Redesigning a minibinder for a DUF4176 domain-containing protein

The target, a DUF4176 domain-containing protein: MSDTKLLPLGSVIVLKGSTKKMLIIARVIAAPVKGDLYRFDYGACLYPEGMVGDSLIYFNDEDIFKVVQEGYSDDDNELMLDHIASVVSTTDIPKGNVAELNEANELGG

The starting minibinder: NKRKIIIIRVFRGEDKVTVTILIYESDEDSDEPQYLLAVMHLIYPRKEKKRGIRDGKRFAREFKKELGADTEIRLID

In silico complex, binder last:
Amino acid sequence: MSDTKLLPLGSVIVLKGSTKKMLIIARVIAAPVKGDLYRFDYGACLYPEGMVGDSLIYFNDEDIFKVVQEGYSDDDNELMLDHIASVVSTTDIPKGNVAELNEANELGG
Amino acid sequence: NKRKIIIIRVFRGEDKVTVTILIYESDEDSDEPQYLLAVMHLIYPRKEKKRGIRDGKRFAREFKKELGADTEIRLID
Repeated sequence: MSDTKLLPLGSVIVLKGSTKKMLIIARVIAAPVKGDLYRFDYGACLYPEGMVGDSLIYFNDEDIFKVVQEGYSDDDNELMLDHIASVVSTTDIPKGNVAELNEANELGG
Repeated sequence: NKRKIIIIRVFRGEDKVTVTILIYESDEDSDEPQYLLAVMHLIYPRKEKKRGIRDGKRFAREFKKELGADTEIRLID
């Protein structure tokens, strides 16, 4: 059905421009970039390290170079994705851009 | 029947504050959230905690409009 379905939690991926594996541990994140909220598809930590402190790396489907392994998915995951899509559309939070996120971090220095 | 409960939880990290909005469905006779439907994370610099809570409450109220007027909103700071 949808080409825009988010990857399951627990998926392991490699981002464009990196050789490091990332473990997806959060989906549907909003964060301010230059003061305005933007939405990102995923939050991840390094694989196999896991969470180190409170740091997450934010990115979207289009930032993924390779999916090493999809995480576990069952009816619970599918139902949550449907509810997430419905609820998120209510807020009308624009999708963020990783390049703009990196620029904001450099400028906020 | 079923009712909706929106939980707003605030997590403080070293450099960030995360305001997580969790949407539950629960049996009418349950006081506790039972079935998690959706999760959304609002992540701010730690100095912006007040903004994060304000935004979390605002989004929870918008979600309530879609989920039904009997939806309960709880803040856990």

The site spans strands, loops and a helical stretch of the target. The binder's third strand pairs with a target strand, its His41 and Ile43 making backbone hydrogen bonds along target Val28 to Ala30. Phe59 and Phe63 of the binder's helix lie against target Leu37, Val87, Thr90, Thr91 and Ile93, while a binder loop reaches target Asp54.

All structures and binding effects here are computed, not measured. Each mutant is built on the running best, initially the starting design, and compared with it.

Problem: We can afford only mutants that improve binding. Does R51K/L75F qualify?

Solution: It doesn't; predicted binding goes down. Arg51, in the binder's helix, hydrogen bonds to the backbone of target Gly35, while binder Leu75 makes no steady contact. The shorter lysine may miss that bond, but the mutant's placement is uncertain and either mutation could be responsible.

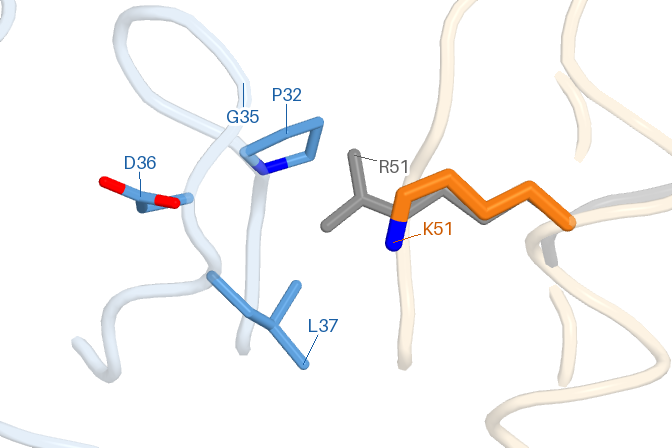
R51K, with the old side chain gray, the new one orange, and target Pro32, Gly35, Asp36 and Leu37 blue. Only one of the repeated predictions is pictured each time, with dashes for its possible hydrogen bonds; a bond that most other predictions lack is treated as absent in the text.

Problem: Is the effect of L42Y/F63D on affinity enhancing, neutral or detrimental?

Solution: Strongly detrimental, in the prediction. Binder Leu42 only grazes target Ala30, but binder Phe63 rests on target Val87, Thr90 and Thr91. No reliable complex emerges. Putting a charged aspartate on that largely nonpolar patch is probably costly, though tyrosine may contribute.

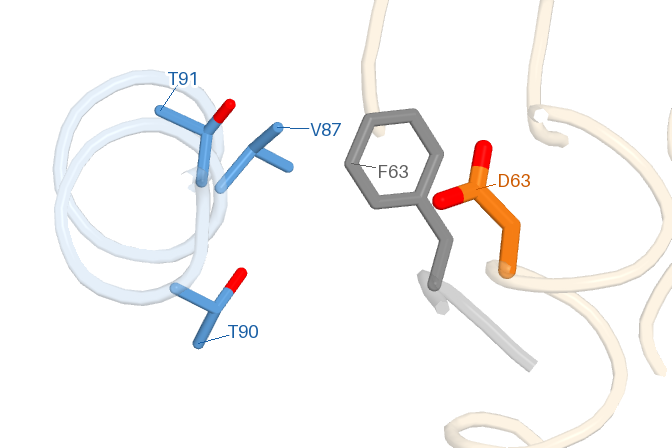
F63D beside target Val87, Thr90 and Thr91.

Problem: Would L37Y/D55H disrupt binding?

Solution: Yes, modelled binding weakens. The binder's Leu37, on its third strand, lies against target His83, and its helical Asp55 brushes the target's own Leu37. Both become rings that may fit less easily, although the mutant cannot be placed well enough to tell.

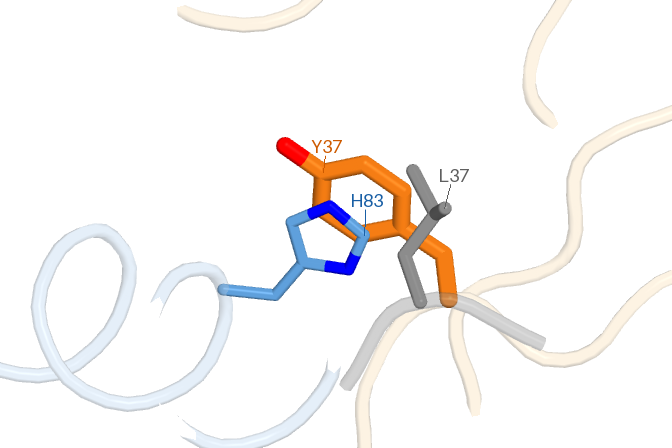
L37Y beside target His83.

Problem: Does I43T/E66R make the binder bind better?

Solution: No, it is predicted to bind far worse, with no dependable arrangement. Binder Ile43 nestles against target Ile29 and Tyr58, and binder Glu66 against target Thr90. Threonine offers less hydrophobic surface and arginine reverses a charge, so either could hurt.

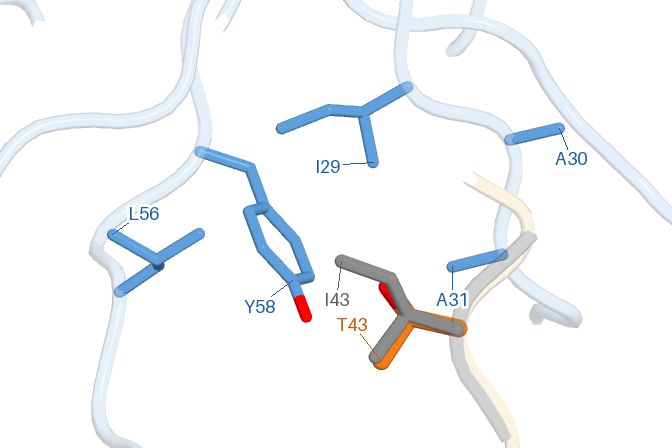
I43T laid onto the earlier design's pose, near target Ile29, Ala30 and Tyr58.

Problem: If only gains in binding are worth keeping, does L37Y/D55Y qualify?

Solution: It doesn't; computed binding drops sharply. What becomes of the contacts with target His83 and Leu37 is unresolved. This mutant differs from L37Y/D55H only at binder position 55, suggesting that tyrosine is harder than histidine to accommodate beside target Leu37.

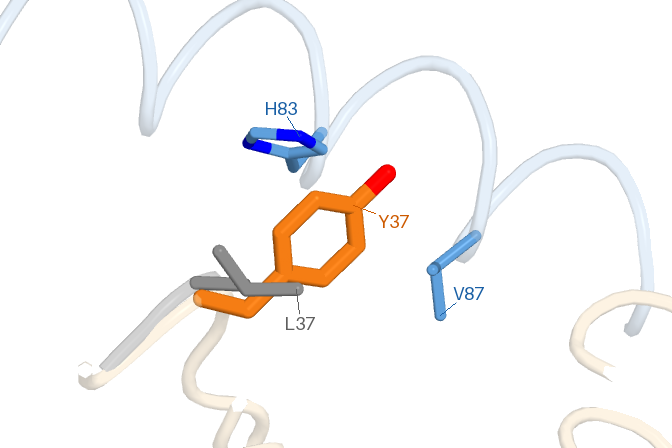
L37Y overlaid on the earlier design's pose, with target His83 and Val87.

Problem: How should we classify H41N/F63V: enhancing, neutral or detrimental?

Solution: Detrimental to predicted affinity. Binder His41 pairs with the backbone of target Val28 and Ala30 and leans on Ile29. Asparagine could keep those bonds in principle, while valine at binder position 63 would cover less of the patch around target Val87. Lost packing is plausible, but the new contacts are unknown.

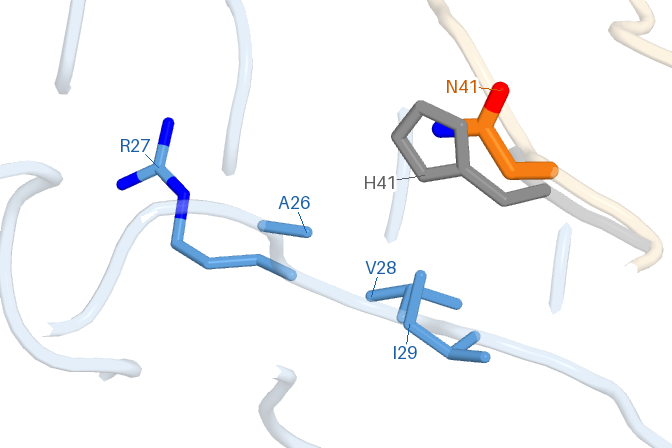
H41N alongside target Ala26, Arg27, Val28 and Ile29.

Problem: Would R51W/D55V disturb the association?

Solution: Yes, severely, according to the model, which finds no convincing fit. The binder's helix gives up the arginine that bonds to target Gly35 and the aspartate near target Leu37. Tryptophan probably cannot reproduce arginine's flexible reach, though valine's share is not isolated.

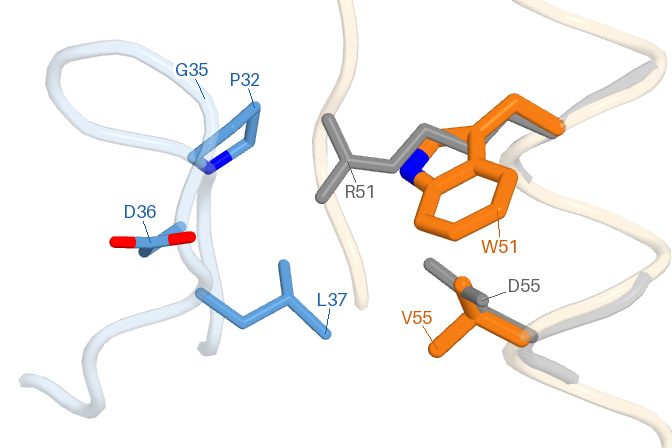
R51W/D55V laid onto the earlier design's pose, near target Pro32, Gly35 and Leu37.

Problem: Does V39W give tighter binding?

Solution: No, predicted binding is much weaker. Val39, on the binder's third strand, lightly touches target Arg27 and Val28. Tryptophan's contacts cannot be assigned, but its bulk probably crowds the place where the strands meet.

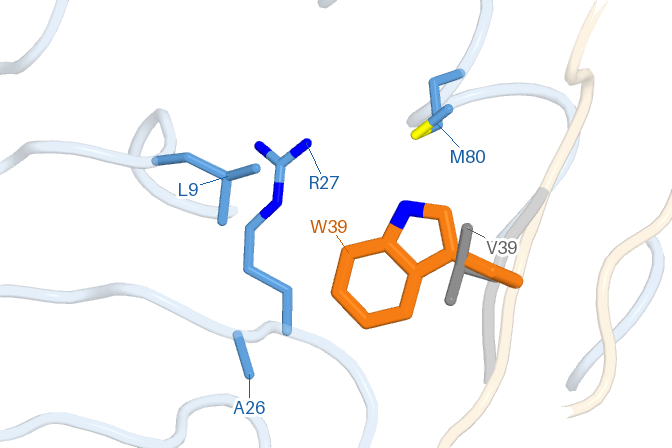
V39W overlaid on the earlier design's pose, among target Leu9, Ala26, Arg27 and Met80.

Problem: Our budget covers only improved binders. Does E62Q qualify?

Solution: It qualifies; predicted binding goes up, and this becomes the running best. Glu62, in the binder's helix, skims target Thr90, and glutamine skims both Thr90 and Thr91. So small a contact change explains little, but removing a negative charge near target Asp92 may help.

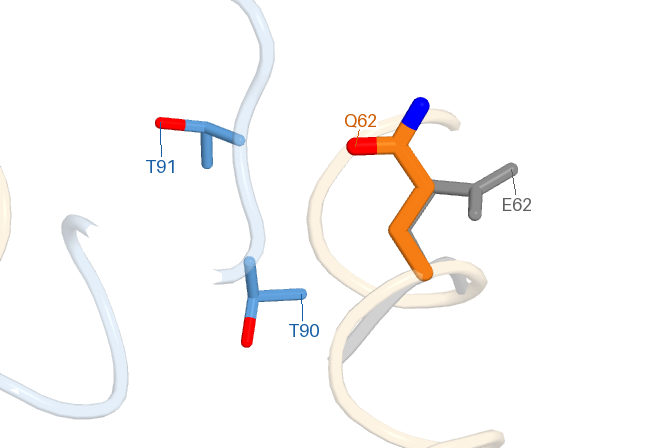
E62Q beside target Thr90 and Thr91.

Problem: Is L36A/I43W enhancing, neutral or detrimental?

Solution: Highly detrimental to modelled affinity, with no trustworthy placement. Binder Leu36 ordinarily meets target Met80, and binder Ile43 meets target Ile29 and Tyr58. Alanine may leave a gap at one spot while tryptophan overfills the other.

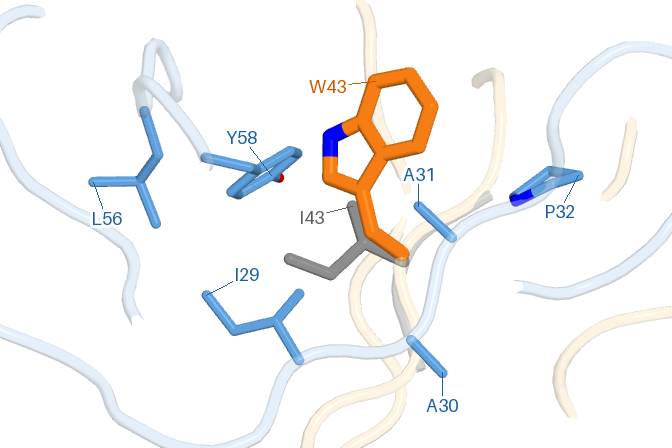
I43W among target Ile29, Pro32, Leu56 and Tyr58.

Problem: Would K57L/F59L disrupt binding?

Solution: No, it enhances predicted binding, and both mutations carry forward. Binder position 57 has no steady target contact before or after. Leucine at binder position 59 keeps phenylalanine's packing against target Thr91 and Ile93 but loses that against Leu37. These contacts don't explain the gain; leucine's preference for helices might contribute.

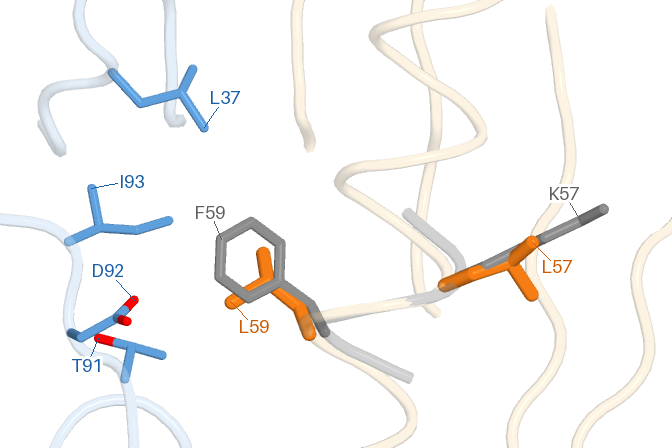
K57L/F59L with target Leu37, Thr91, Asp92 and Ile93.

Problem: Does L42W help the binder hold its target?

Solution: No, it is expected to bind far worse. Binder Leu42 scarcely reaches target Ala30, yet replacing it leaves no credible complex. It sits between the binder's strand-pairing His41 and Ile43, where a large ring may disturb their alignment.

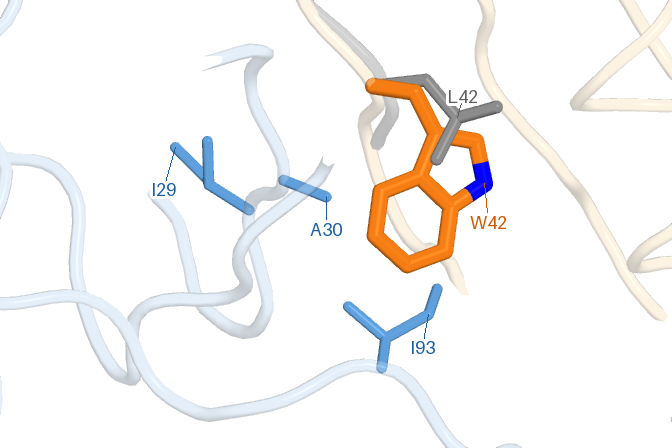
L42W near target Ile29, Ala30 and Ile93.

Problem: If stronger binding is the price of admission, does I43V/Q62I qualify?

Solution: It doesn't; computed binding falls steeply. Binder Val43 keeps the backbone bond to target Ala30 and the packing against Ile29, but loses Tyr58. In the binder's helix, position 62 no longer brushes target Thr91, and Leu59 stops packing there too. Valine seems too short, though the helix changes may also matter.

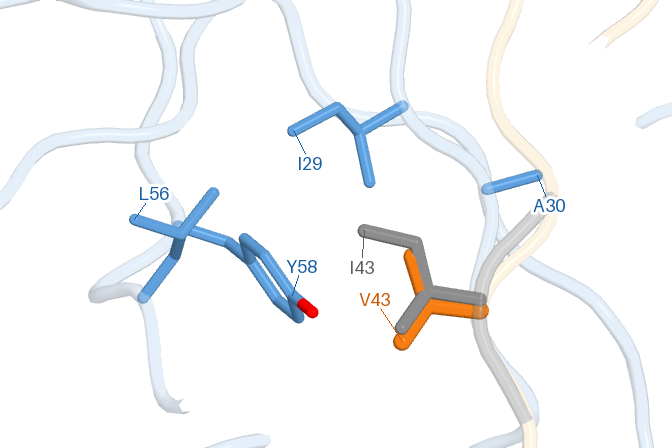
I43V with target Ile29, Ala30, Leu56 and Tyr58.

Problem: Which describes D15K/L67E: enhancing, neutral or detrimental?

Solution: Enhancing, by prediction, so the pair joins the running best. Binder Lys15 keeps the loop's backbone hydrogen bond to target Asp54 while removing a close pairing of negative charges. Where binder Leu67 has no steady contact, glutamate hydrogen bonds to and rests against target His83. Binder Glu66 also gains a bond to target Ser86 and packing against Val87. Either mutation, or both, could supply the benefit.

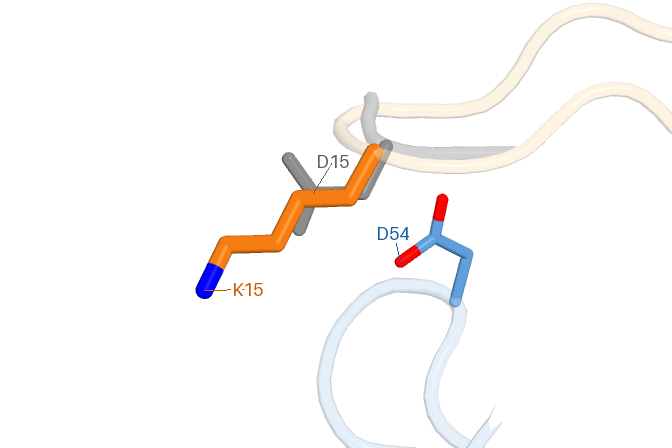
D15K beside target Asp54.

Problem: Would E14A/L59V weaken binding?

Solution: No, modelled binding strengthens, and both mutations are kept. Binder Ala14 retains the backbone bond to target Asp54 and removes another negative charge from that loop. Binder Val59 only grazes target Thr91 and Ile93, where leucine packs, but binder Gln62 gains hydrogen bonds to target Thr90 and Asp92. Perhaps the smaller side chain lets the helix settle differently.

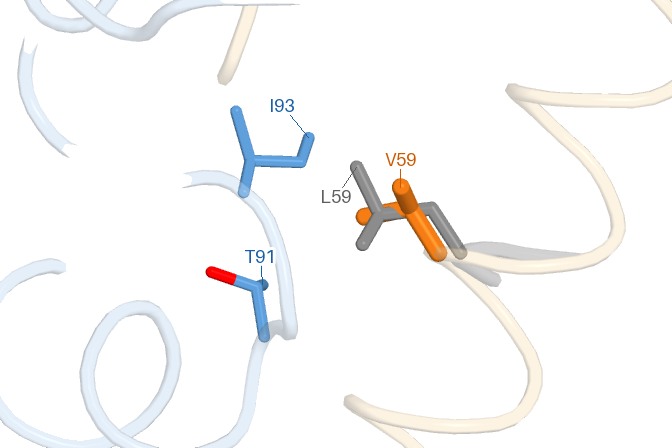
L59V beside target Thr91 and Ile93.

Problem: Does A14Q/V39T bind the target better?

Solution: No, it is predicted to bind worse. Binder Gln14 preserves the backbone bond to target Asp54. In the running best, Val39 now lies against target Met80; threonine loses this and merely brushes target Arg27, Val28 and Ile84. Binder Ile23, Gln62 and Phe63 also lose contacts with target Val87, Thr90 and Thr91, respectively. A hydroxyl may suit position 39 poorly, though its effect is not isolated.

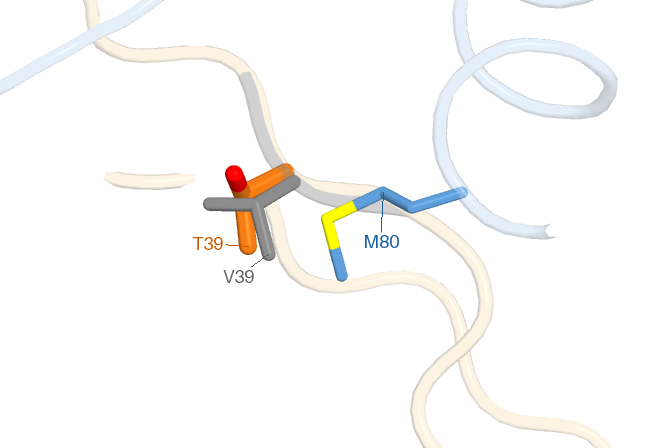
V39T beside target Met80.

Problem: With funds only for better binding, does L37F/L42F qualify?

Solution: It doesn't; predicted binding declines. Binder Phe37 stays against target His83 and adds a backbone hydrogen bond to it. Binder Phe42 now packs against target Ala30 and Ile93, and binder Val59 against Thr91. However, binder His41 loses its backbone pairing with target Val28, Gln62 its bond to target Thr90, and Phe63 its packing against target Thr91. The rings appear to gain local contact at the expense of overall fit.

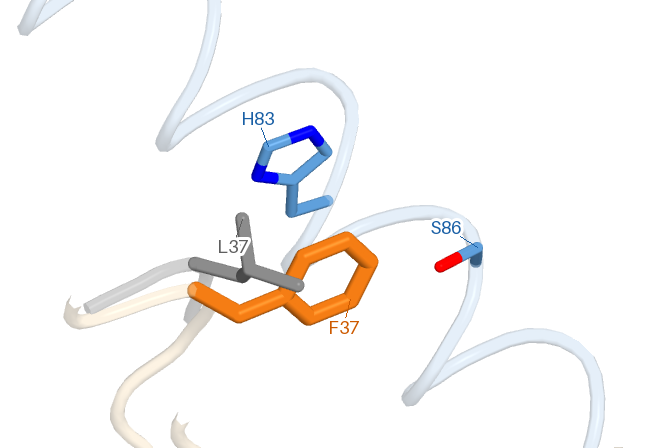
L37F beside target His83 and Ser86.

The overall best carries E14A/D15K/K57L/F59V/E62Q/L67E. Its interface is confidently modelled, and its predicted binding is far better than the starting design's.

Its sequence: NKRKIIIIRVFRGAKKVTVTILIYESDEDSDEPQYLLAVMHLIYPRKEKKRGIRDGLRVARQFKKEEGADTEIRLID

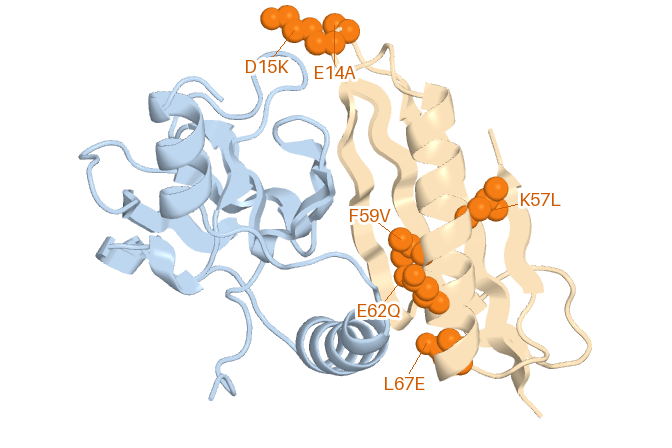
The whole final complex, with the target pale blue, the binder pale orange and side chains that differ from the start as orange spheres.

What, then, does this target want? The predictions favor a binder strand whose His41 and Ile43 pair with the target backbone along Val28 to Ala30, lined with medium-sized hydrophobic side chains. Binder Ile43 reaches target Ile29 and Tyr58, binder Leu36 and Val39 meet target Met80, and binder Leu37 meets target His83.

On the binder's helix, they favor Phe63 against target Val87 and Thr91, a smaller aliphatic residue at 59, and polar partners around them: Arg51 for target Gly35, Arg58 and neutral Gln62 for target Asp92, Glu66 for target Ser86, and Glu67 for target His83. In the loop facing target Asp54, they favor backbone hydrogen bonds without acidic side chains at binder positions 14 and 15.

The clearest thing to avoid is tryptophan at binder position 39 or 42. Less certainly, because the mutations come in pairs, the predictions also disfavor other aromatic rings at 37, 42 and 55, a polar residue at 39, and replacing binder Ile43, Arg51 or Phe63.